The starting design was a 63-residue minibinder that laid two helices against Mini-ribonuclease 3 from Tissierellia. Binding was assessed by computation throughout, so all structures and outcomes are predictions rather than measurements.

Target: MITDEVYQMDVLNLAFLGDAVYELLVREMISTKNTRVNELHKEAIHFVSANSQCADLDVIWEDLDEREQTIVKRARNKRLHAPKHTKPQVYTLATGFEALFGALYLSGEKERIAGLFEKIKENKYGNNR

Starting design: DDEDDDEAEEIEAFLKAKALHEKLIELILNPGTSTKDIIAFLRKNRKDIRKQHPYYREYRYYF

Co-folded model of the target and the binder:
Amino acid sequence: MITDEVYQMDVLNLAFLGDAVYELLVREMISTKNTRVNELHKEAIHFVSANSQCADLDVIWEDLDEREQTIVKRARNKRLHAPKHTKPQVYTLATGFEALFGALYLSGEKERIAGLFEKIKENKYGNNR
Amino acid sequence: DDEDDDEAEEIEAFLKAKALHEKLIELILNPGTSTKDIIAFLRKNRKDIRKQHPYYREYRYYF
Repeated sequence: MITDEVYQMDVLNLAFLGDAVYELLVREMISTKNTRVNELHKEAIHFVSANSQCADLDVIWEDLDEREQTIVKRARNKRLHAPKHTKPQVYTLATGFEALFGALYLSGEKERIAGLFEKIKENKYGNNR
Repeated sequence: DDEDDDEAEEIEAFLKAKALHEKLIELILNPGTSTKDIIAFLRKNRKDIRKQHPYYREYRYYF
């Protein structure tokens, strides 16, 4: 019941929440690695930038179910006003990425969030063999 | 030239969005915060979020 209502929420509200949720995931991960504040900041950018999130969406896309994909498609279909220095398509896809994490958080899907984040981390750090 | 005025507006929007973002982080980290509390916060601030969030994403790497 409440989960269905979450997936109908405003995409930008979900994205604002997802931005915070995803940033906390990234900071938690990084805090176990480095002690230098400057190095933590630099590493975080590789996760939270619009370009990175757009690429990471491609990484997880096939793992998403129909409801999850629909949130991203809702963001793509909105005429969002991208900021001056970000390409509109990159901005809308990154917004969809964030909205997905916002919806998962409000739905209480912490294990789903962790699983998707593990796949993103594997792509960035662990796919080299 | 209009660039200085545009930049000042964008920085102001960034700072307002940053303040909202920090409040949201506090809510998420507070064990007493319910899902309803977060939804209420987002709804209360919807207009500011729509107006200001793009500038937070644009400028957070520079500040």

The binder's first helix lay along target Phe16, Leu17, Ala20 and Leu24. Its second ran from target Leu106 past Asn13 and Phe16 to the loop around Pro83. Below, partners on the enzyme are marked "target", and other residues are the binder's. Each step mutated the parent sequence, the best design up to that point.

Step 1 was Ala17Val + Thr35Phe + Leu42Asn + Arg57Tyr. Ala17 grazed target Phe16, Thr35 touched target Leu106, Leu42 lay on target Asn13 and Leu17, and Arg57 formed a salt bridge with target Glu98. The predicted effect was strongly negative. Val17, Phe35 and Tyr57 all found packing partners, but Asn42 left target Leu17, possibly a costly loss of nonpolar contact.

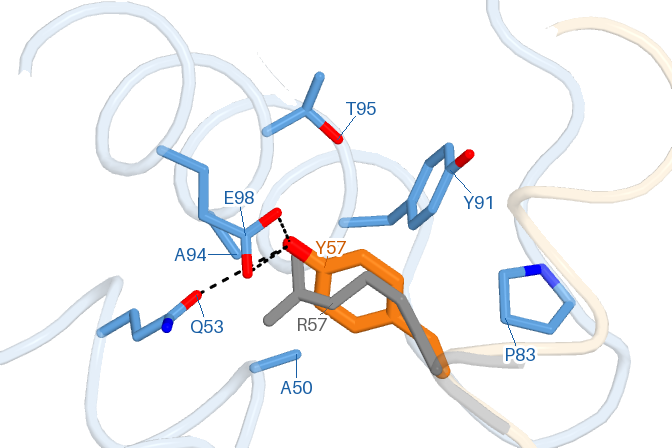
Arg57Tyr near target Ala50, Tyr91 and Glu98, with the old side chain gray, the new one orange and target residues blue. Here and below, any dashes link polar atoms that lie close in one sampled model; the text follows the consensus of the predictions, so the two can differ.

Step 2 introduced Leu24Tyr + His53Glu + Arg60Lys + Tyr61His. Leu24 and His53 shared target Phe16, Arg60 paired with target Asp19, and Tyr61 hydrogen-bonded to the backbone of target Val48 and Ser49. The variant was expected to reduce affinity sharply and could not be placed reliably. Tyr24 may have been too bulky, or Glu53 repelled by target Asp19.

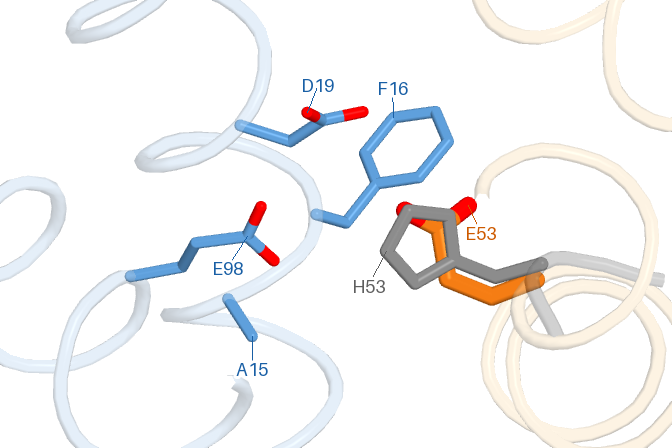
His53Glu beside target Phe16, Asp19 and Glu98.

In step 3, Leu24Phe + Leu42Phe + Arg57Gln + Glu58Ser replaced both leucines on target Leu17, the arginine paired with target Glu98 and a glutamate hydrogen-bonded to target Thr86. A large negative effect was predicted, and the binding position became uncertain. Two rigid rings may have crowded the space over target Leu17.

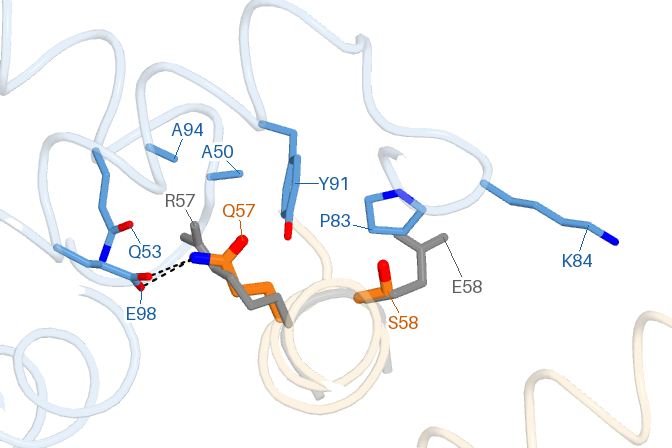
Arg57Gln + Glu58Ser near target Pro83, Tyr91 and Glu98.

Step 4 combined His21Asn + Ile25Lys + Ile39Phe + Ile49Tyr. His21 hydrogen-bonded to target Glu23, while the isoleucines covered target Ala20 and Leu24, Met9 and Leu106, and Phe16, respectively. Predicted affinity fell steeply. Lys25 gained a salt bridge to target Glu23 but approached the like-charged target Arg27. Asn21 made only glancing contact and Phe39 left target Leu106, suggesting a poorer fit overall.

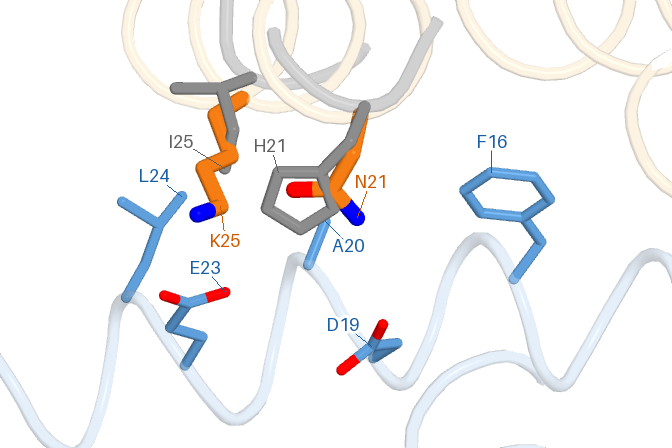
Ile25Lys + His21Asn beside target Ala20, Glu23 and Leu24.

Leu20Ile + His21Gly + Arg60Trp + Tyr61Phe made up step 5. Leu20 rested on target Phe16, and the others made polar contacts with target Glu23, Asp19 and the Val48 backbone. The predicted effect was negative. Ile20, Trp60 and Phe61 still packed against the target, but the salt bridge and hydrogen bonds from positions 21, 60 and 61 disappeared, which probably contributed.

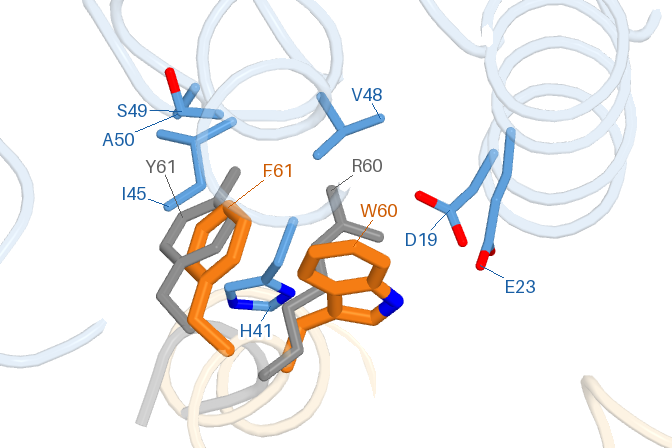
Tyr61Phe + Arg60Trp near target Asp19, Glu23 and Val48.

Step 6 tested Glu10Ser + Leu24Phe + Leu42Phe + Arg57Glu. Glu10 and Arg57 had paired with target Lys84 and Glu98, and the leucines lay on target Leu17. These mutations were expected to reduce affinity greatly, and no dependable complex emerged. The two phenylalanines were again suspects, as was an acid placed near target Glu98.

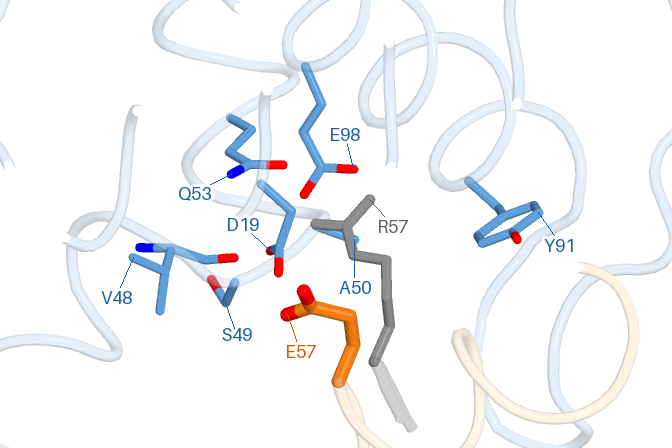
Arg57Glu near target Gln53, Tyr91 and Glu98.

Step 7 brought Ala17Leu + Pro54Lys + Glu58Gln + Tyr62Glu. Ala17 scarcely reached target Phe16, Pro54 and Glu58 adjoined target Pro83, and Tyr62 had no lasting partner. The predicted effect was positive, and this became the parent sequence. Leu17 packed against target Phe16, Lys54 extended along target His81 to Pro83, and Gln58 hydrogen-bonded to the backbone of target Lys84, while Glu62 remained unengaged. Broader coverage of the ring and loop may have helped, although no mutation was tested alone.

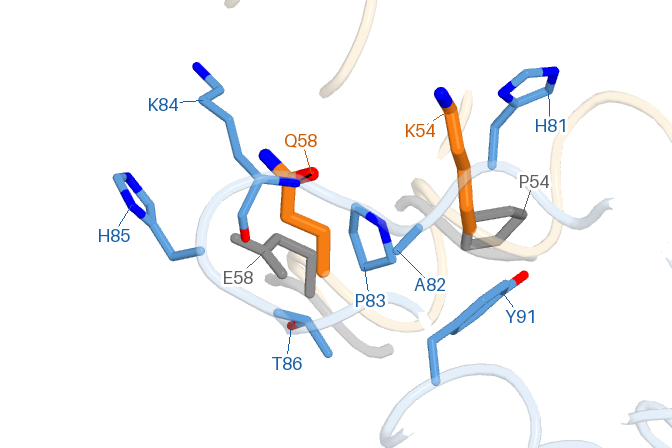
Pro54Lys + Glu58Gln along target His81, Pro83, Lys84 and Tyr91.

Step 8 applied Leu20Phe + Ile38Gly + Ile49Met + Tyr59Arg. Leu20 and Ile49 met target Phe16, Ile38 covered target Leu17, Tyr105 and Leu106, and Tyr59 had no regular contact. The predicted effect was strongly negative, with no trustworthy placement. Glycine at position 38 would both remove hydrophobic packing and loosen the helix, a plausible cause.

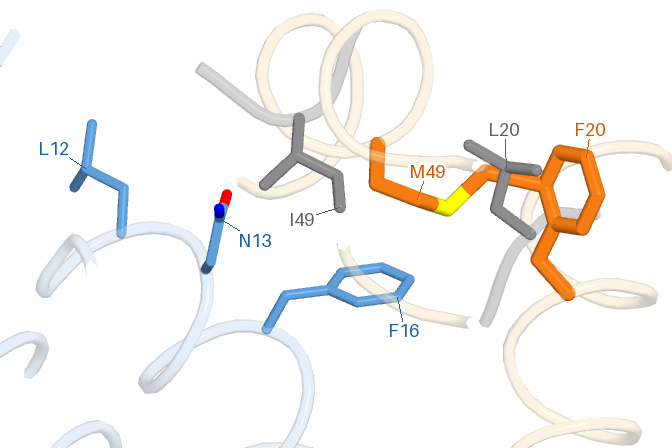
Ile49Met + Leu20Phe around target Leu12, Asn13 and Phe16.

Step 9 comprised Glu10Asp + Leu42Thr + Arg43Asp + Ile49Trp. Glu10 paired with target Lys84, Leu42 and Ile49 packed on target Asn13, and Arg43 brushed it. Affinity was expected to be much reduced. Asp43 hydrogen-bonded to target Asn13, but Asp10 lost its salt bridge and Thr42 missed target Leu17. Trp49 lay on target Phe16 and may have displaced Leu17, Leu20 and His21, which all lost their packing there.

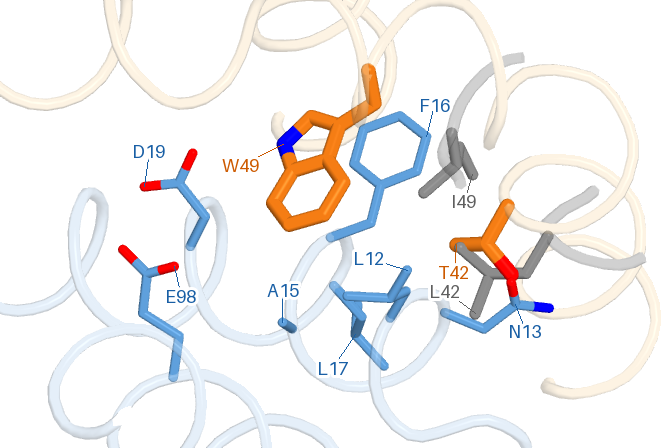
Ile49Trp + Leu42Thr near target Leu12, Asn13, Phe16 and Leu17.

In step 10, Glu10Gln + Leu24Phe + His53Lys + Lys54Val altered the partner of target Lys84, a leucine on target Phe16, and two residues hydrogen-bonded to target Tyr91. The prediction was strongly negative. Phe24 kept the leucine's partners and Lys53 paired with target Glu98, but Gln10 disengaged and Val54 covered less of the loop. The new salt bridge apparently could not offset these losses and others at Ile25, Ile39 and Leu42.

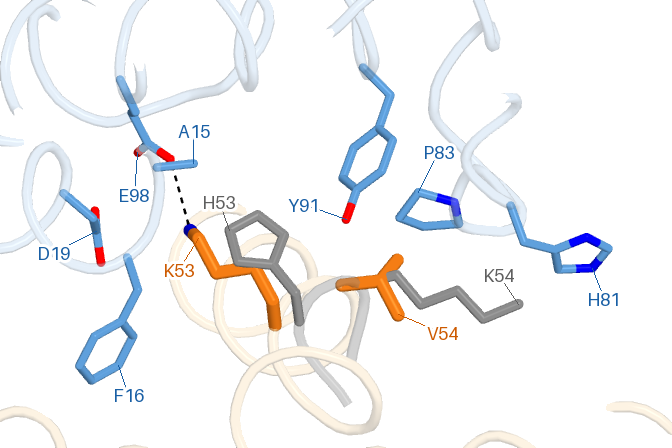
His53Lys + Lys54Val near target Pro83, Tyr91 and Glu98.

Step 11 introduced Arg46Gln + Arg50Asn + His53Leu + Arg57His. Arg46 touched target Asn13, Arg50 paired with target Asp10 but lay near target Lys78, His53 bonded to target Tyr91, and Arg57 paired with target Glu98. The set was expected to enhance affinity and became the parent sequence. Gln46 and Asn50 hydrogen-bonded to target Asn13 and Asp10, Leu53 covered target Leu12 and Phe16, and His57 rested on target Tyr91. Better nonpolar packing and less charge repulsion may together have outweighed the lost salt bridges.

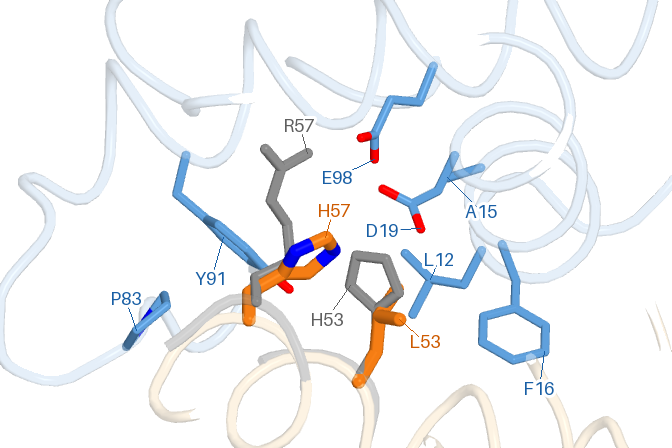
Arg57His + His53Leu near target Leu12, Phe16 and Tyr91.

Step 12 was Glu10Met + Leu20Ile + Leu24Met + Arg43Ala. Glu10 now only skimmed target Lys84, both leucines touched target Phe16, and Arg43 paired with target Glu5. A large reduction in affinity was predicted. Ile20 held its contact, but Met24 retained only target Leu17 and Ala43 gave up the salt bridge; either loss could have mattered.

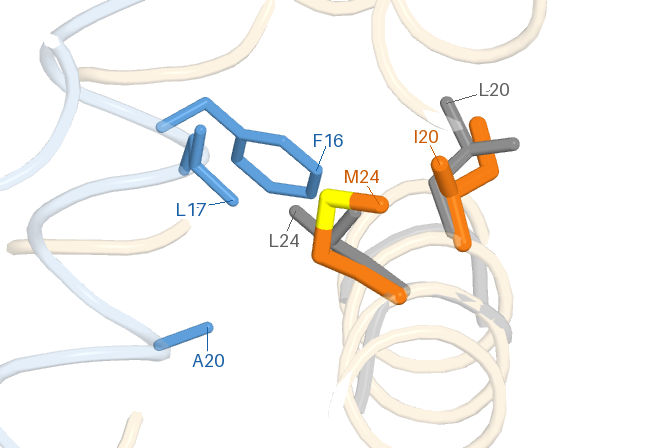
Leu24Met + Leu20Ile beside target Phe16, Leu17 and Ala20.

Ile28Phe + Ile38Leu + Leu53Phe + Tyr61Met followed in step 13. Both isoleucines touched target Leu17 and Tyr105, Leu53 covered target Leu12 and Phe16, and Tyr61 met target Val48. The predicted effect was strongly negative. The phenylalanines and Met61 reached additional partners, but Leu38 left target Leu17, and Leu24 and Ile25 left target Ala20. The extra bulk may have shifted the helices.

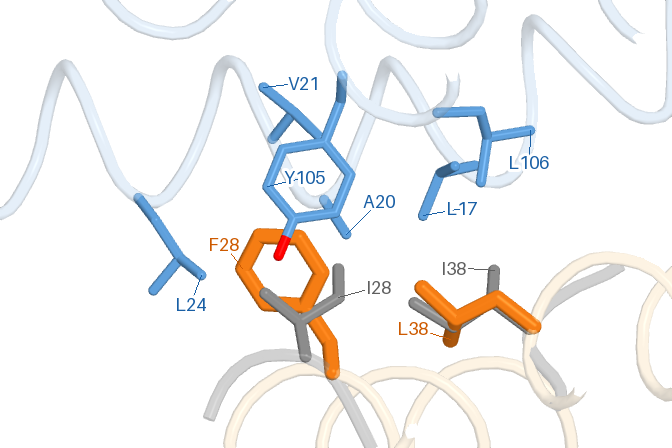
Ile28Phe + Ile38Leu near target Leu17, Val21, Tyr105 and Leu106.

Step 14 combined Lys36Glu + Ile49Met + Asn50Asp + Gln58His. Lys36 had no stable partner, Ile49 packed on target Leu12, Asn13 and Phe16, and Asn50 and Gln58 hydrogen-bonded to target Asp10 and Lys84. These were expected to reduce affinity substantially. Met49 left target Leu12, His58 lost the backbone bond, and Asp50 sat close to target Asp10, probably replacing attraction with repulsion.

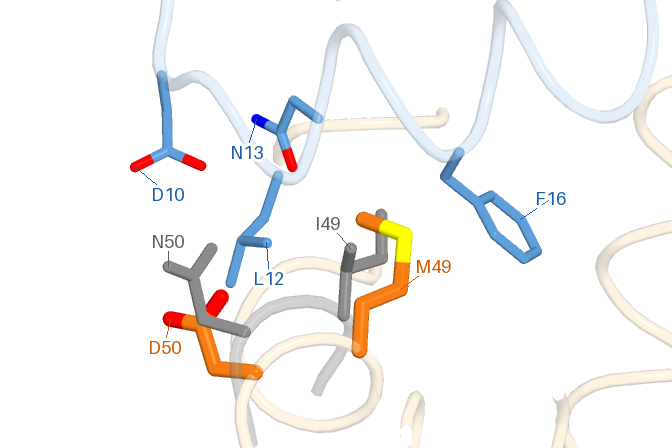
Ile49Met + Asn50Asp near target Asp10, Leu12 and Phe16.

Step 15 tested Glu10Val + Leu29Gly + Ile39Met + Arg60Glu. Glu10 brushed target Lys84, Leu29 touched target Leu24, Ile39 covered target Met9 and Leu106, and Arg60 bridged target Asp19 and Glu23. The effect was predicted to be large and negative. Met39 kept its partners and added target Glu5, but Gly29 lost contact and Glu60 faced target Asp19, a likely electrostatic penalty.

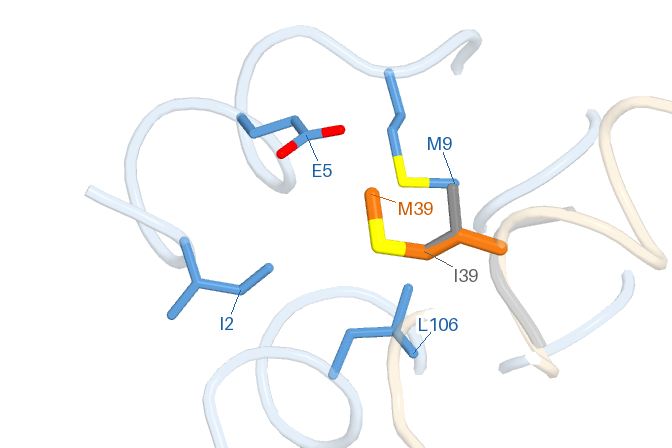
Ile39Met among target Glu5, Met9 and Leu106.

Step 16 applied His21Tyr + Leu42Glu + Lys54Arg + Tyr56Trp. His21 bonded to target Asp19 and Glu23, Leu42 lay on target Asn13 and Leu17, Lys54 touched target His81 and Pro83, and Tyr56 grazed target Asp19. The variant was expected to reduce affinity. Tyr21 and Trp56 both hydrogen-bonded to target Asp19, but contacts with target Glu23, Leu17 and Pro83 were lost at positions 21, 42 and 54, perhaps outweighing the gains.

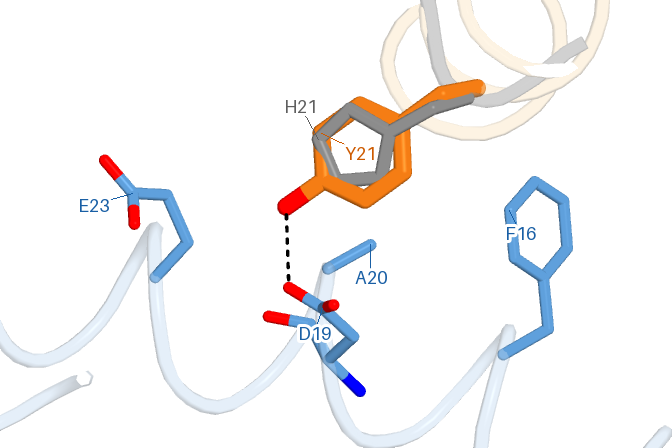
His21Tyr beside target Phe16, Asp19, Ala20 and Glu23.

Step 17 comprised Lys36Asn + Leu42Arg + His57Ala + Gln58His. Lys36 was unengaged, whereas the others touched target Asn13 and Leu17, Tyr91, and Pro83 and Lys84, respectively. A strongly negative effect was predicted, and the binder's position was unresolved. A long, charged arginine probably suited the space over target Leu17 poorly.

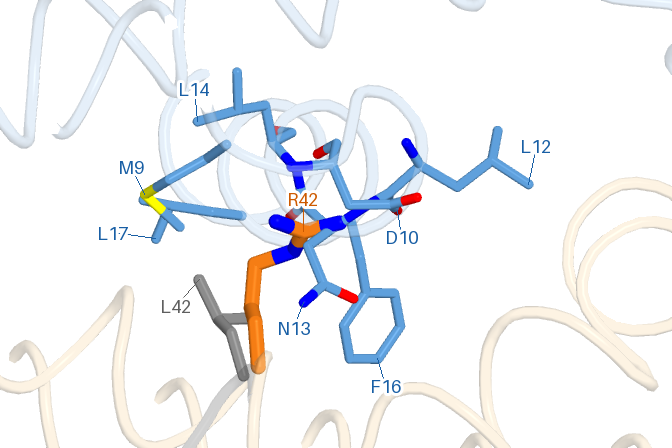
Leu42Arg, overlaid on the parent's pose, near target Asn13, Phe16 and Leu17.

In step 18, Glu10Asp + Leu29Phe + Ile39Gln + Tyr61Asn replaced a faint contact with target Lys84 and packing on target Leu24, Met9 and Leu106, and Val48. The predicted effect was negative. Phe29 and Gln39 kept their partners, while Asp10 and Asn61 had none. Uncovering target Val48 and placing an amide against nonpolar residues may both have contributed.

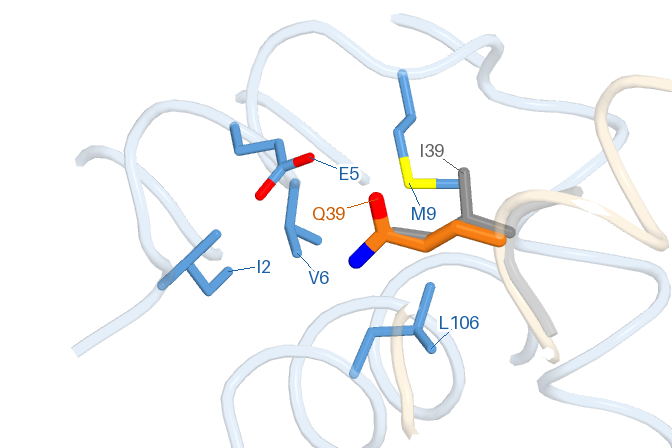
Ile39Gln beside target Met9 and Leu106.

Step 19 introduced His21Ile + Leu42Thr + Gln46Glu + His57Tyr. His21 bonded to target Asp19 and Glu23, Leu42 and Gln46 to target Asn13, and His57 rested on target Tyr91. Affinity was expected to drop sharply. Tyr57 added a hydrogen bond to target Glu98, but the other new residues lost theirs and Thr42 again missed target Leu17, probably the greater cost.

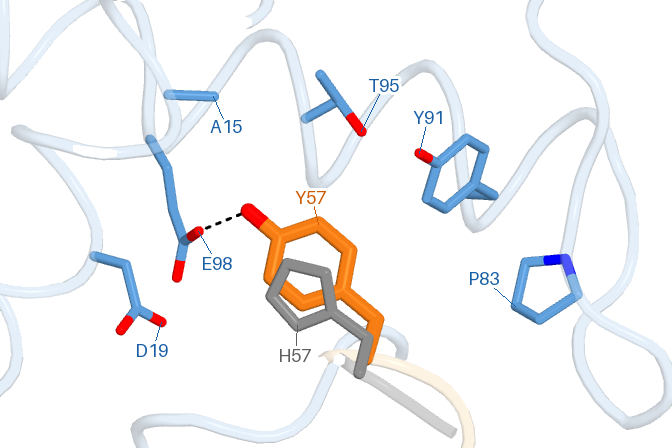
His57Tyr near target Tyr91 and Glu98.

The best design came from step 11 and carried Ala17Leu + Arg46Gln + Arg50Asn + His53Leu + Pro54Lys + Arg57His + Glu58Gln + Tyr62Glu. Its predicted effect relative to the start was strongly positive, with a confidently modelled interface.

Final design: DDEDDDEAEEIEAFLKLKALHEKLIELILNPGTSTKDIIAFLRKNQKDINKQLKYYHQYRYEF

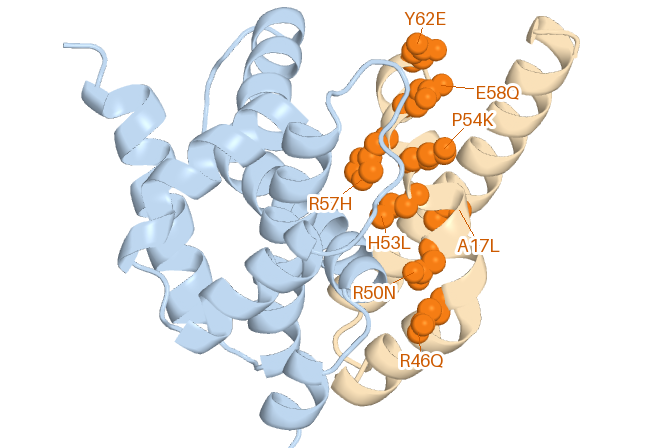
The final complex, with the target pale blue, the binder pale orange and side chains differing from the start as orange spheres.

Because mutations came in groups, preferences at single positions remained inferences. The predictions favored aliphatic side chains over the target's nonpolar surface: Leu17, Leu20, Leu24, Ile49 and Leu53 around target Phe16, and Ile25, Ile28, Leu29, Ile38, Ile39 and Leu42 across target Ala20, Leu24, Leu17, Tyr105 and Leu106. Every variant replacing Leu24, Leu42 or Ile49 fared worse.

Around this core, they favored His21 and a positive Arg60 facing target Asp19 and Glu23, and neutral amides at positions 46, 50 and 58 bonding to target Asn13, Asp10 and the Lys84 backbone. Lys54, His57 and Tyr61 supplied packing on target Pro83, Tyr91 and Val48, and a salt bridge to target Glu98 appeared dispensable. The predictions argued against aromatic bulk, glycine or polar groups at the aliphatic positions, and against acids facing target Asp10 or Asp19.